# Mutations in a nanobody directed at a YdhG-like protein from Methanobacterium

Target, a YdhG-like domain-containing protein: MKKTTRTQGKSGQHLKKREGESAVMAKIAEMPGHYRAMGERLHDLIKANTPVLSPRTWYGMPAYAKDGKVICFFRGDKNERYMTMGFSENANLDEGNMWPSSFALKELTAVEEKKIAELVKKAVS

Starting nanobody: QVQLQESGGGLVQPGGSLRLSCAASGTISFLRELGWYRQAPGKERELVASIFMGRYTAYAESVEGRFTISRDNVKNTLYLQMNSLKPEDTAMYYCRDLDTKSWGQGTQVTVSS

Modelled complex:
């Protein structure tokens, strides 16, 4: 006869998603104030536009992965003049003879947000 | 298809240094993630160091501060500078393209007095 006591626990998969997001938010919180605000907005933008991506840290950066492969990432280091927003080799952005791999990002206006939203959706398509 | 060819292994005394090289046969995208793995006898291959975009690096805790990974995009070559070598660093060392999952054939590093 099997006795089972369930702890109020989390499935391994569900726990990994929350730990990944928590780790990303911790990295964003370490950024200087202006970059932190942009990082929080980027996180929300990516979640809203590409829900298939799972947040994780990658090389100490916020990153977003599909099937274990990082698709995009961003970085906001206190010693840098701008944030970097970039895409890995796994991003489906190939088009013709030229396509974006990374951006220097100084501000997030509606223009940049729209462009990034379209790019991340294409990157996972 | 990128082919990877390691060199620079050998026998060295504890505290010594070696530099491993991994020559790639074709053009490797700047965005490619590359790394060094090692396998000691009877153990699984483990990631030692990796590099992305020639600048973002990660190291196994056991080698951090002693090993340095770098990439020369002009020569299509990946390096592993290994300082302060210890007997436990003895292993076959492999170069890997982490995006294509391609392996080199390996180069033996033996640290022994």
């Amino acid at each position: 006869m099997k006795k089972t006591t369930r702890t109020q626990g989390k499935s391994g998969q569900h726990l990994k998603k929350r730990e990944g997001e928590s780790a990303v938010m911790a990295k964003i919180a370490e950024m200087p104030g202006h970059y932190r605000a942009m990082g929080e907005r980027l996180h929300d933008l990516i979640k809203a536009n590409t829900p298939v991506l799972s947040p994780r840290t990658w090389y100490g950066m916020p990153a977003y992965a599909k099937d274990g492969k990082v698709i995009c990432f961003f970085r906001g280091d206190k010693n840098e003049r701008y944030m970097t927003m970039g895409f890995s080799e796994n991003a489906n952005l190939d088009e013709g003879n030229m396509w974006p791999s990374s951006f220097a990002l100084k501000e997030l206006t509606a223009v940049e947000e729209k462009k990034i939203a379209e790019l991340v959706k294409k990157a996972v398509s | 298809q990128v082919q990877l060819q390691e060199s620079g292994g050998g026998l060295v005394q504890p505290g010594g240094s070696l530099r491993l090289s991994c020559a790639a046969s074709g053009t490797i995208s700047f965005l490619r993630e590359l790394g060094w793995y090692r396998q000691a006898p009877g153990k699984e291959r483990e990631l030692v160091a990796s590099i992305f975009m020639g600048r973002y690096t990660a190291y196994a805790e056991s080698v951090e501060g002693r090993f340095t990974i770098s990439r020369d995009n002009v020569k299509n070559t990946l390096y592993l500078q290994m300082n302060s070598l210890k007997p436990e660093d003895t292993a076959m060392y492999y170069c890997r393209d982490l995006d294509t999952k391609s392996w080199g054939q390996g180069t033996q590093v033996t640290v022994s007095s």

Residues are numbered sequentially along each chain, without an antibody numbering scheme. All structures and outcomes described here are unverified predictions from a structural model.

The site combined a hydrophobic patch on the target (W58, M61 and F73 in strands, Y59 in a loop) with the charged residues R75, E80 and E89. The nanobody covered the patch mainly with CDR2, while CDR1 reached target Y59 and E89, and D99 of CDR3 also lay against E89. Each mutant was compared with the parent sequence, meaning the best design up to that point. Mutations always refer to the nanobody.

(1) S50P, R55Y and Y56W altered CDR2, where S50 hydrogen-bonded to target Y59, R55 formed a salt bridge with target E80 close to the like-charged R75, and Y56 lay against target Y59, M61 and R75. With the parent sequence as the baseline, they sharply lowered predicted affinity. No reliable complex was obtained. Loss of the hydroxyl, loss of the charge or the larger ring could each have contributed.

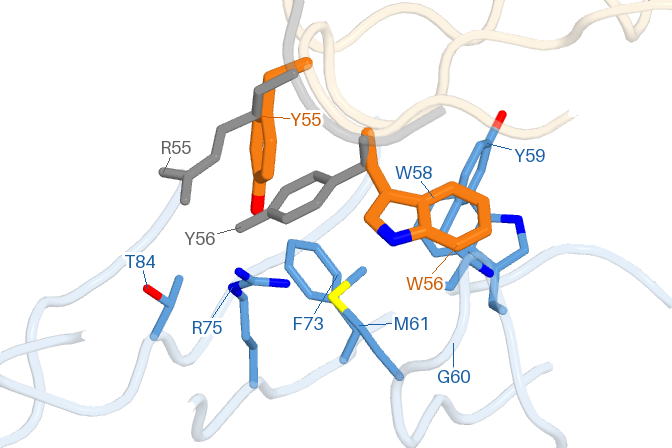
Y56W and R55Y near target Y59, M61 and R75, with old side chains in gray, new ones in orange and target residues in blue. Each close-up shows one of several predicted models, with close polar atoms joined by dashes; only those that persist from model to model count as bonds in the text.

(2) E33D, F52Y and Y56V changed residues that all touched target Y59, with E33 hydrogen-bonding to it and F52 also meeting target W58 and F73. Relative to the parent sequence, they seemed to strongly disfavor complex formation in the model. The mutant could not be placed with confidence. The shorter side chains at 33 and 56 may have fallen short of the target, although neither was changed alone here.

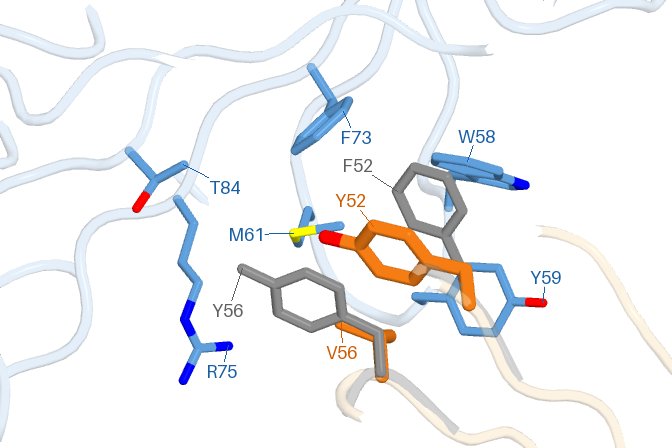
F52Y and Y56V beside target W58, Y59, M61 and F73.

(3) S29G, S50T and T57S replaced S29 and S50, hydrogen-bonded to target E89 and Y59 respectively, and T57, which grazed target Y59. The predicted outcome was a loss of affinity. The binding mode became uncertain. Glycine has no hydroxyl to offer, and threonine's methyl group might have crowded position 50, but these effects could not be separated.

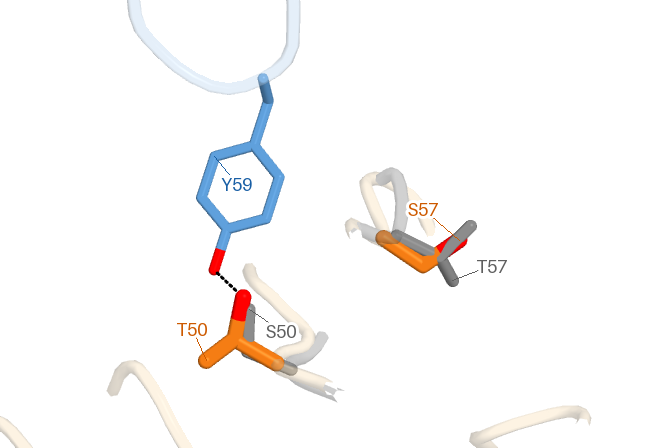
S50T and T57S with target Y59.

(4) L31T, F52D and A58I affected L31, which rested against target E89 and S101, F52 on the aromatic patch, and A58 beside target Y59. They yielded a binder predicted to grip the target far less firmly than the parent sequence. No dependable arrangement emerged. Burying aspartate among aromatic rings is usually costly, which made F52D a plausible, unproven cause.

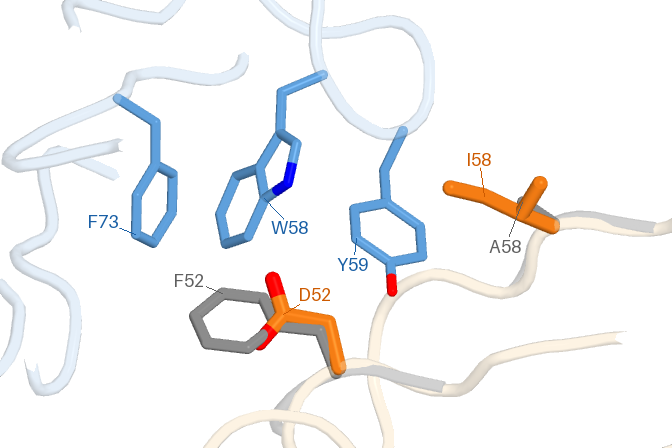
F52D and A58I near target W58, Y59 and F73.

(5) R32T replaced the arginine that formed a salt bridge with target E89. Against the parent baseline, it lowered predicted affinity. The model no longer settled on a complex. Threonine is short and neutral, so the result suggested that this parent relied on a positive partner for E89.

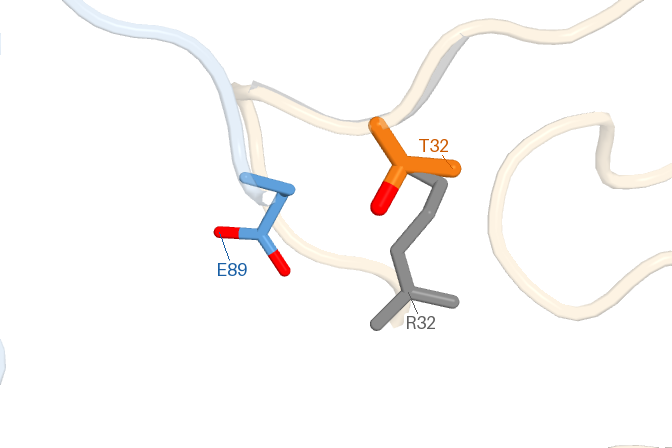
R32T and target E89.

(6) L31F enlarged the leucine lying against target E89 and S101. Relative to the parent sequence, it appeared to disfavor the modelled complex. No trustworthy placement was found. A rigid ring may have fitted this polar edge of the site less readily than leucine.

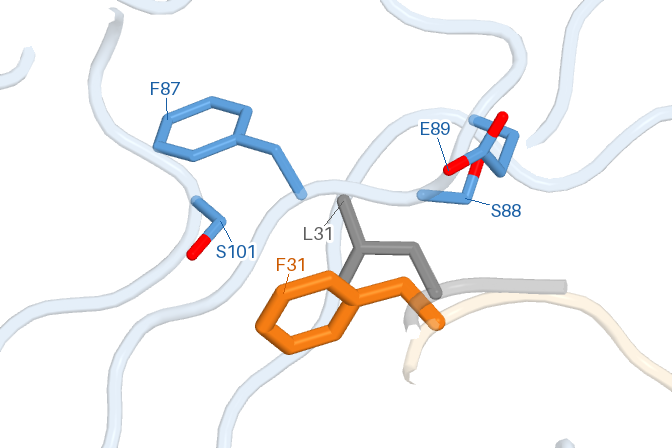
L31F near target F87, S88, E89 and S101.

(7) I51G, F52L and R55N changed I51, which only brushed target Y59, F52 on the aromatic patch, and R55, paired with target E80. The predicted outcome was a large loss of affinity. The contacts could not be resolved. The mutant gave up a ring and a charge while gaining backbone flexibility, any of which might have mattered.

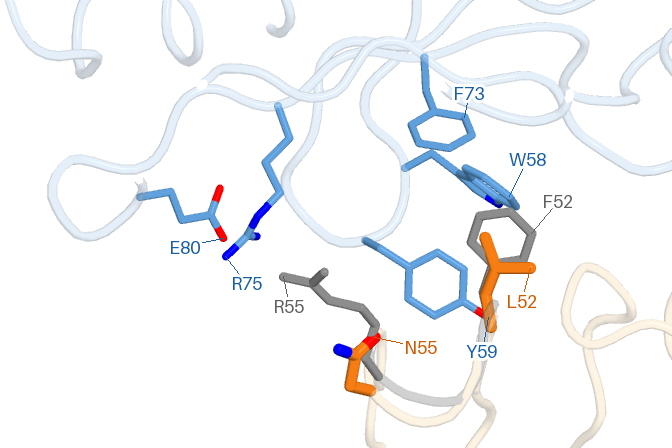
F52L and R55N with target W58, Y59, F73, R75 and E80.

(8) E33I replaced the glutamate that both lay against target Y59 and hydrogen-bonded to it. The resulting binder was expected to grip much less firmly than the parent sequence. It had no well-defined position on the target. Isoleucine cannot accept a hydrogen bond from a tyrosine hydroxyl, so this polar contact was probably important.

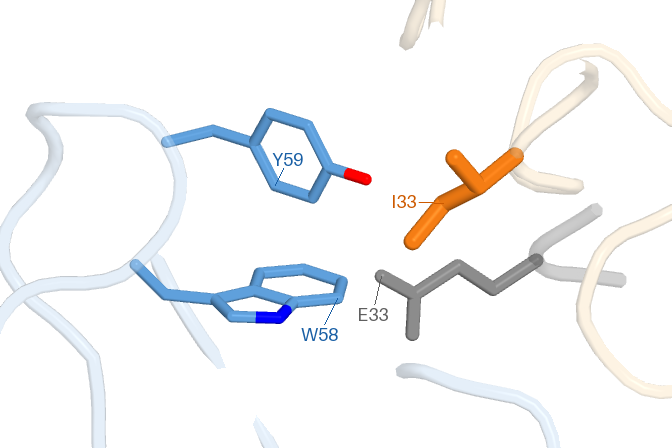
E33I beside target W58 and Y59.

(9) R32K, I51P and Y56A altered the partner of target E89, a residue at the margin of target Y59, and the ring covering target Y59, M61 and R75. Taking the parent sequence as the baseline, they greatly reduced predicted affinity. No convincing complex formed in the model. Lysine kept the charge, whereas proline may have distorted CDR2 and alanine removed the ring, though no single cause was established.

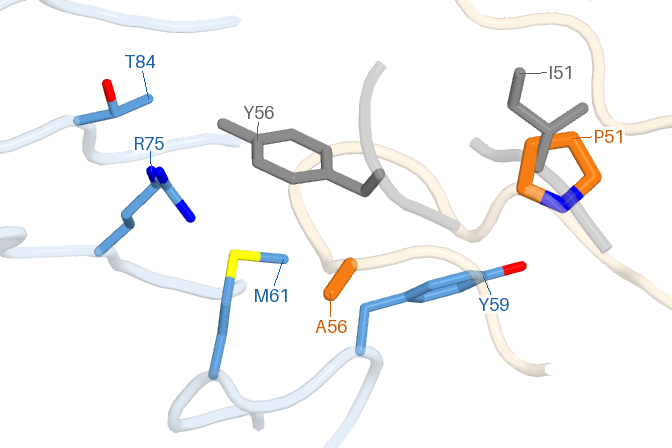
Y56A and I51P near target Y59, M61 and R75.

(10) M53R replaced a CDR2 methionine that made only glancing contact with target F73. Relative to the parent sequence, it seemed to favor complex formation in the model. The nanobody shifted, and R53 lay against target S101 and hydrogen-bonded to the backbone of target F87 and S101. Arginine's reach and hydrogen-bond donors suit exposed backbone carbonyls, and these bonds apparently outweighed the accompanying loss of the salt bridge between R32 and target E89. This mutant became the parent sequence.

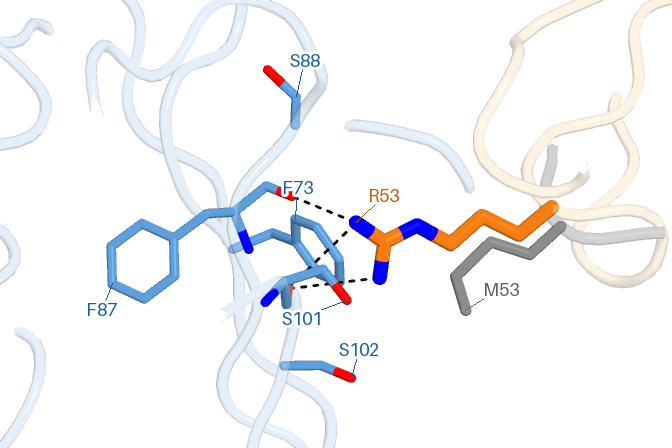
M53R with target F73, F87 and S101.

(11) Y56F removed the hydroxyl from the ring that lay against target Y59, M61 and R75. The prediction was essentially no change in affinity. In a shifted complex, F56 still met target Y59 and R75 but no longer M61. The ring therefore seemed to matter more than its hydroxyl. The parent sequence was retained.

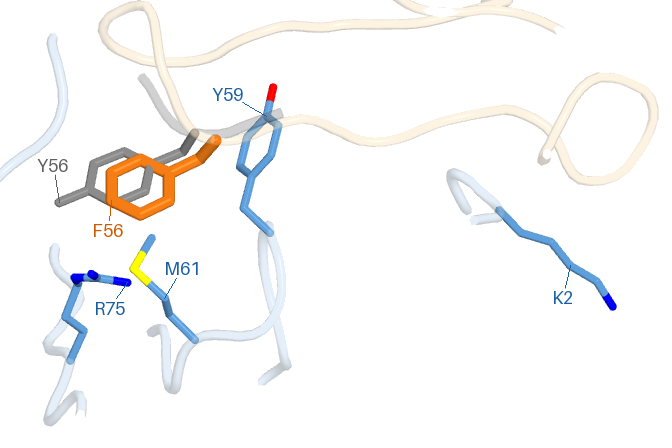
Y56F beside target Y59, M61 and R75.

(12) I51K introduced a charge at a residue that scarcely reached target Y59. It yielded a binder predicted to hold the target far less firmly than the parent sequence. No reliable binding mode remained. So marginal a contact did not explain the loss. This position usually faces the nanobody core, where lysine could have unsettled CDR2.

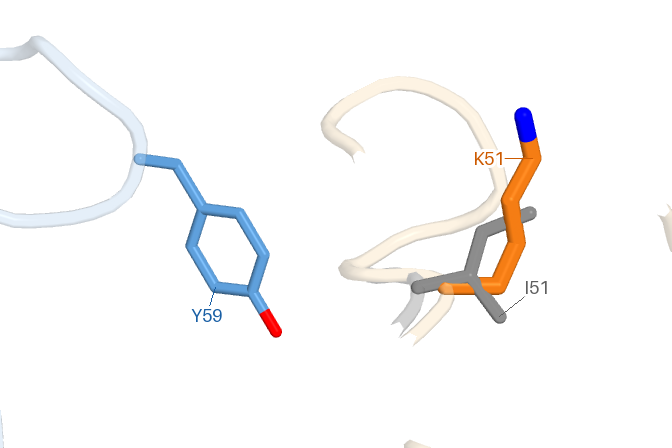
I51K and target Y59.

(13) E33D, F52Y and Y56F changed the glutamate hydrogen-bonded to target Y59 and the rings on the hydrophobic patch. Measured against the parent sequence in the model, they sharply lowered predicted affinity. The complex was left undefined. Since Y56F alone had been tolerated, suspicion fell on E33D or F52Y, both also present in mutant 2. Aspartate may have been too short to reach target Y59.

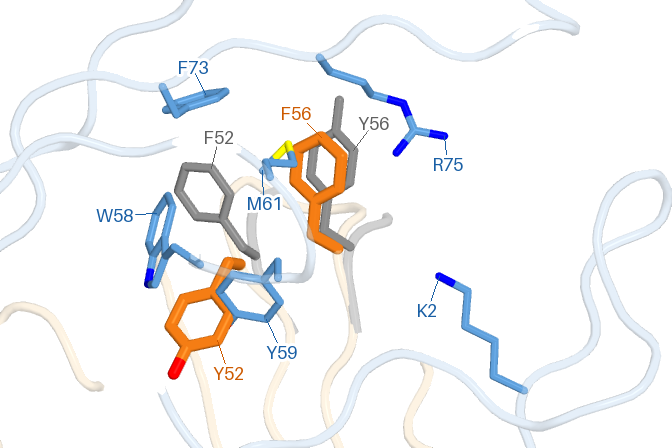
F52Y and Y56F near target W58, Y59, M61 and F73.

(14) T57R lengthened a residue at the fringe of target Y59. Relative to the parent sequence, it seemed to leave modelled complex formation unaffected. The nanobody moved, but R57 likewise only skimmed target Y59, and its charge apparently found no useful partner. The mutation was not kept.

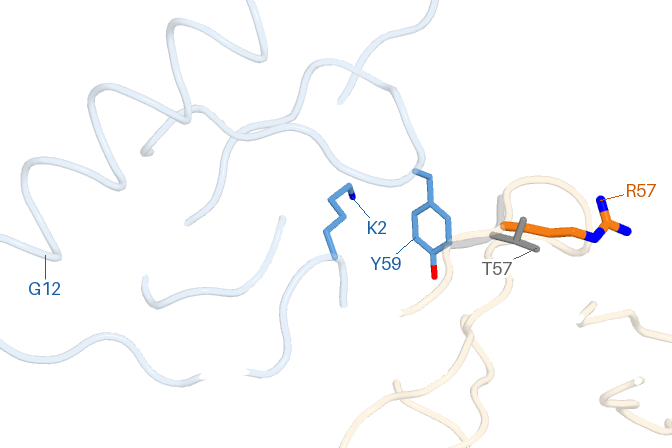
T57R with target K2, G12 and Y59.

(15) R32T, F52Y and Y59F altered R32, by now only loosely touching target E89, F52 on the aromatic patch, and the nanobody's own Y59, which grazed target K2. The predicted outcome was a gain of affinity. In the repositioned complex, Y52 kept the contacts with target W58, Y59 and F73 and hydrogen-bonded to E89, while T32 and F59 made no steady contact. R53 gained a salt bridge with target E89, L31 settled against that residue, and Y56 reached target F73. Nanobody D99 left target E89, and nanobody K101 moved away from the like-charged target K69.

No mutation could be credited alone. R32 was probably dispensable because its salt bridge had already gone, and the tolerance of Y52 here pointed toward E33D as the liability in mutants 2 and 13. All three mutations were carried forward.

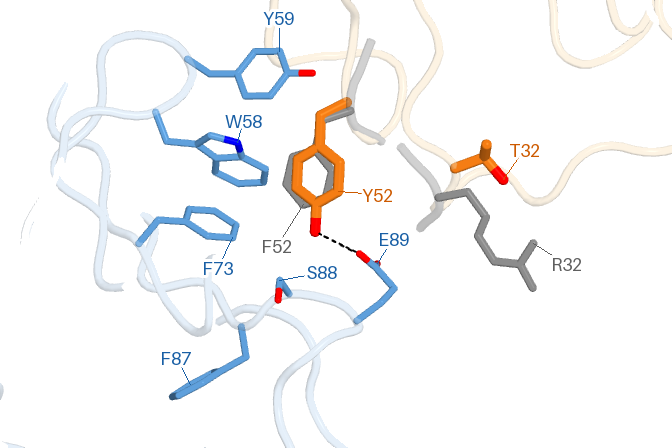
F52Y and R32T with target W58, Y59, F73 and E89.

(16) F30I changed a CDR1 residue with no steady target contact. It gave a binder expected to grip much less firmly than the parent sequence. The model could not position it reliably. Contacts offered no explanation, although the shape of CDR1 in this parent may have depended on the ring.

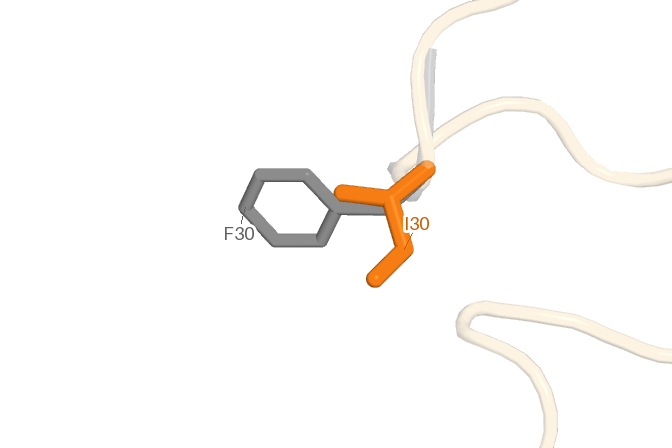
F30I, with no target residue close enough to be drawn.

(17) F30I, A58G and L98K changed A58, which lay against target Y59, and F30 and L98 (CDR3), neither in steady contact with the target. With the parent sequence as the baseline, they raised predicted affinity. The nanobody shifted again, leaving G58 lightly touching target H14, L15 and Y59, and I30 and K98 without steady contacts. Framework residues L47 and E64 met target L15 and S11 respectively, and R55 hydrogen-bonded to target T84, while L31 left target E89.

Removing the methyl group at 58 may have let the target's S11–L15 segment approach, but A58G was not tested alone. The cost of F30I evidently depended on its context. All three mutations were kept.

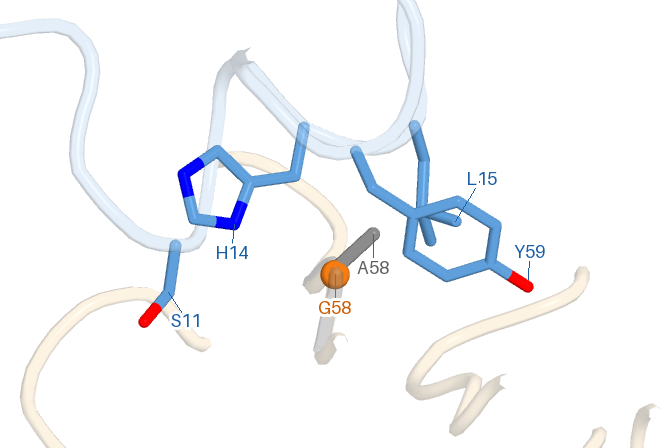
A58G near target S11, H14, L15 and Y59.

Mutant 17 was the best design overall, carrying F30I, R32T, F52Y, M53R, A58G, Y59F and L98K. Its predicted binding was far better than that of the starting nanobody, although the interface was modelled with only moderate confidence.

Final sequence: QVQLQESGGGLVQPGGSLRLSCAASGTISILTELGWYRQAPGKERELVASIYRGRYTGFAESVEGRFTISRDNVKNTLYLQMNSLKPEDTAMYYCRDKDTKSWGQGTQVTVSS

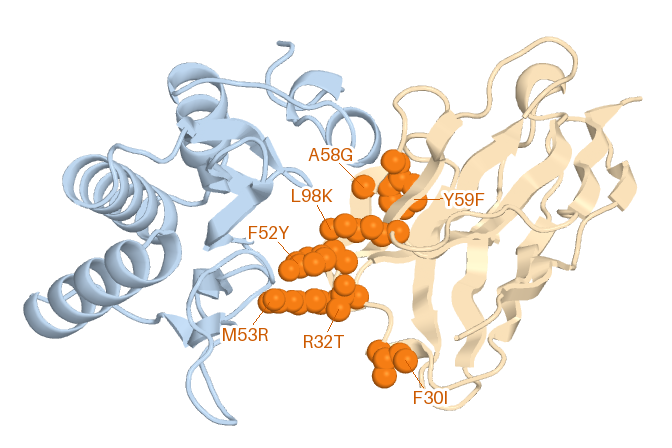
The final complex, with the target in pale blue, the nanobody in pale orange and side chains that differ from the start as orange spheres.

The predictions favored an interface centred on target Y59, held by hydrogen bonds from nanobody E33 and S50 and flanked by aromatic rings at 52 and 56 that together covered target W58, M61 and F73. Tyrosine at 52 also bonded to target E89, while phenylalanine sufficed at 56 when tested. Arginine at 53, the only mutation shown to help by itself, engaged the backbone of target F87 and S101 and eventually the charge of E89, against which T32 also rested in the final model. Arginine at 55 paired with target E80 and T84 despite the nearby R75. Glycine at 58 accompanied an extension onto target K10–L15, made through L47, E64 and the backbone of T57.

The predictions argued against isoleucine or, less directly, aspartate at 33, a charge at 51, a bulky ring at 31, and leaving target E89 without a positive partner. Non-aromatic residues at 52 or 56 also fared badly, though only in combined mutants. Substitutions at 30 and 32 were unfavorable alone yet present in the best design, so each is best judged in the sequence that carries it.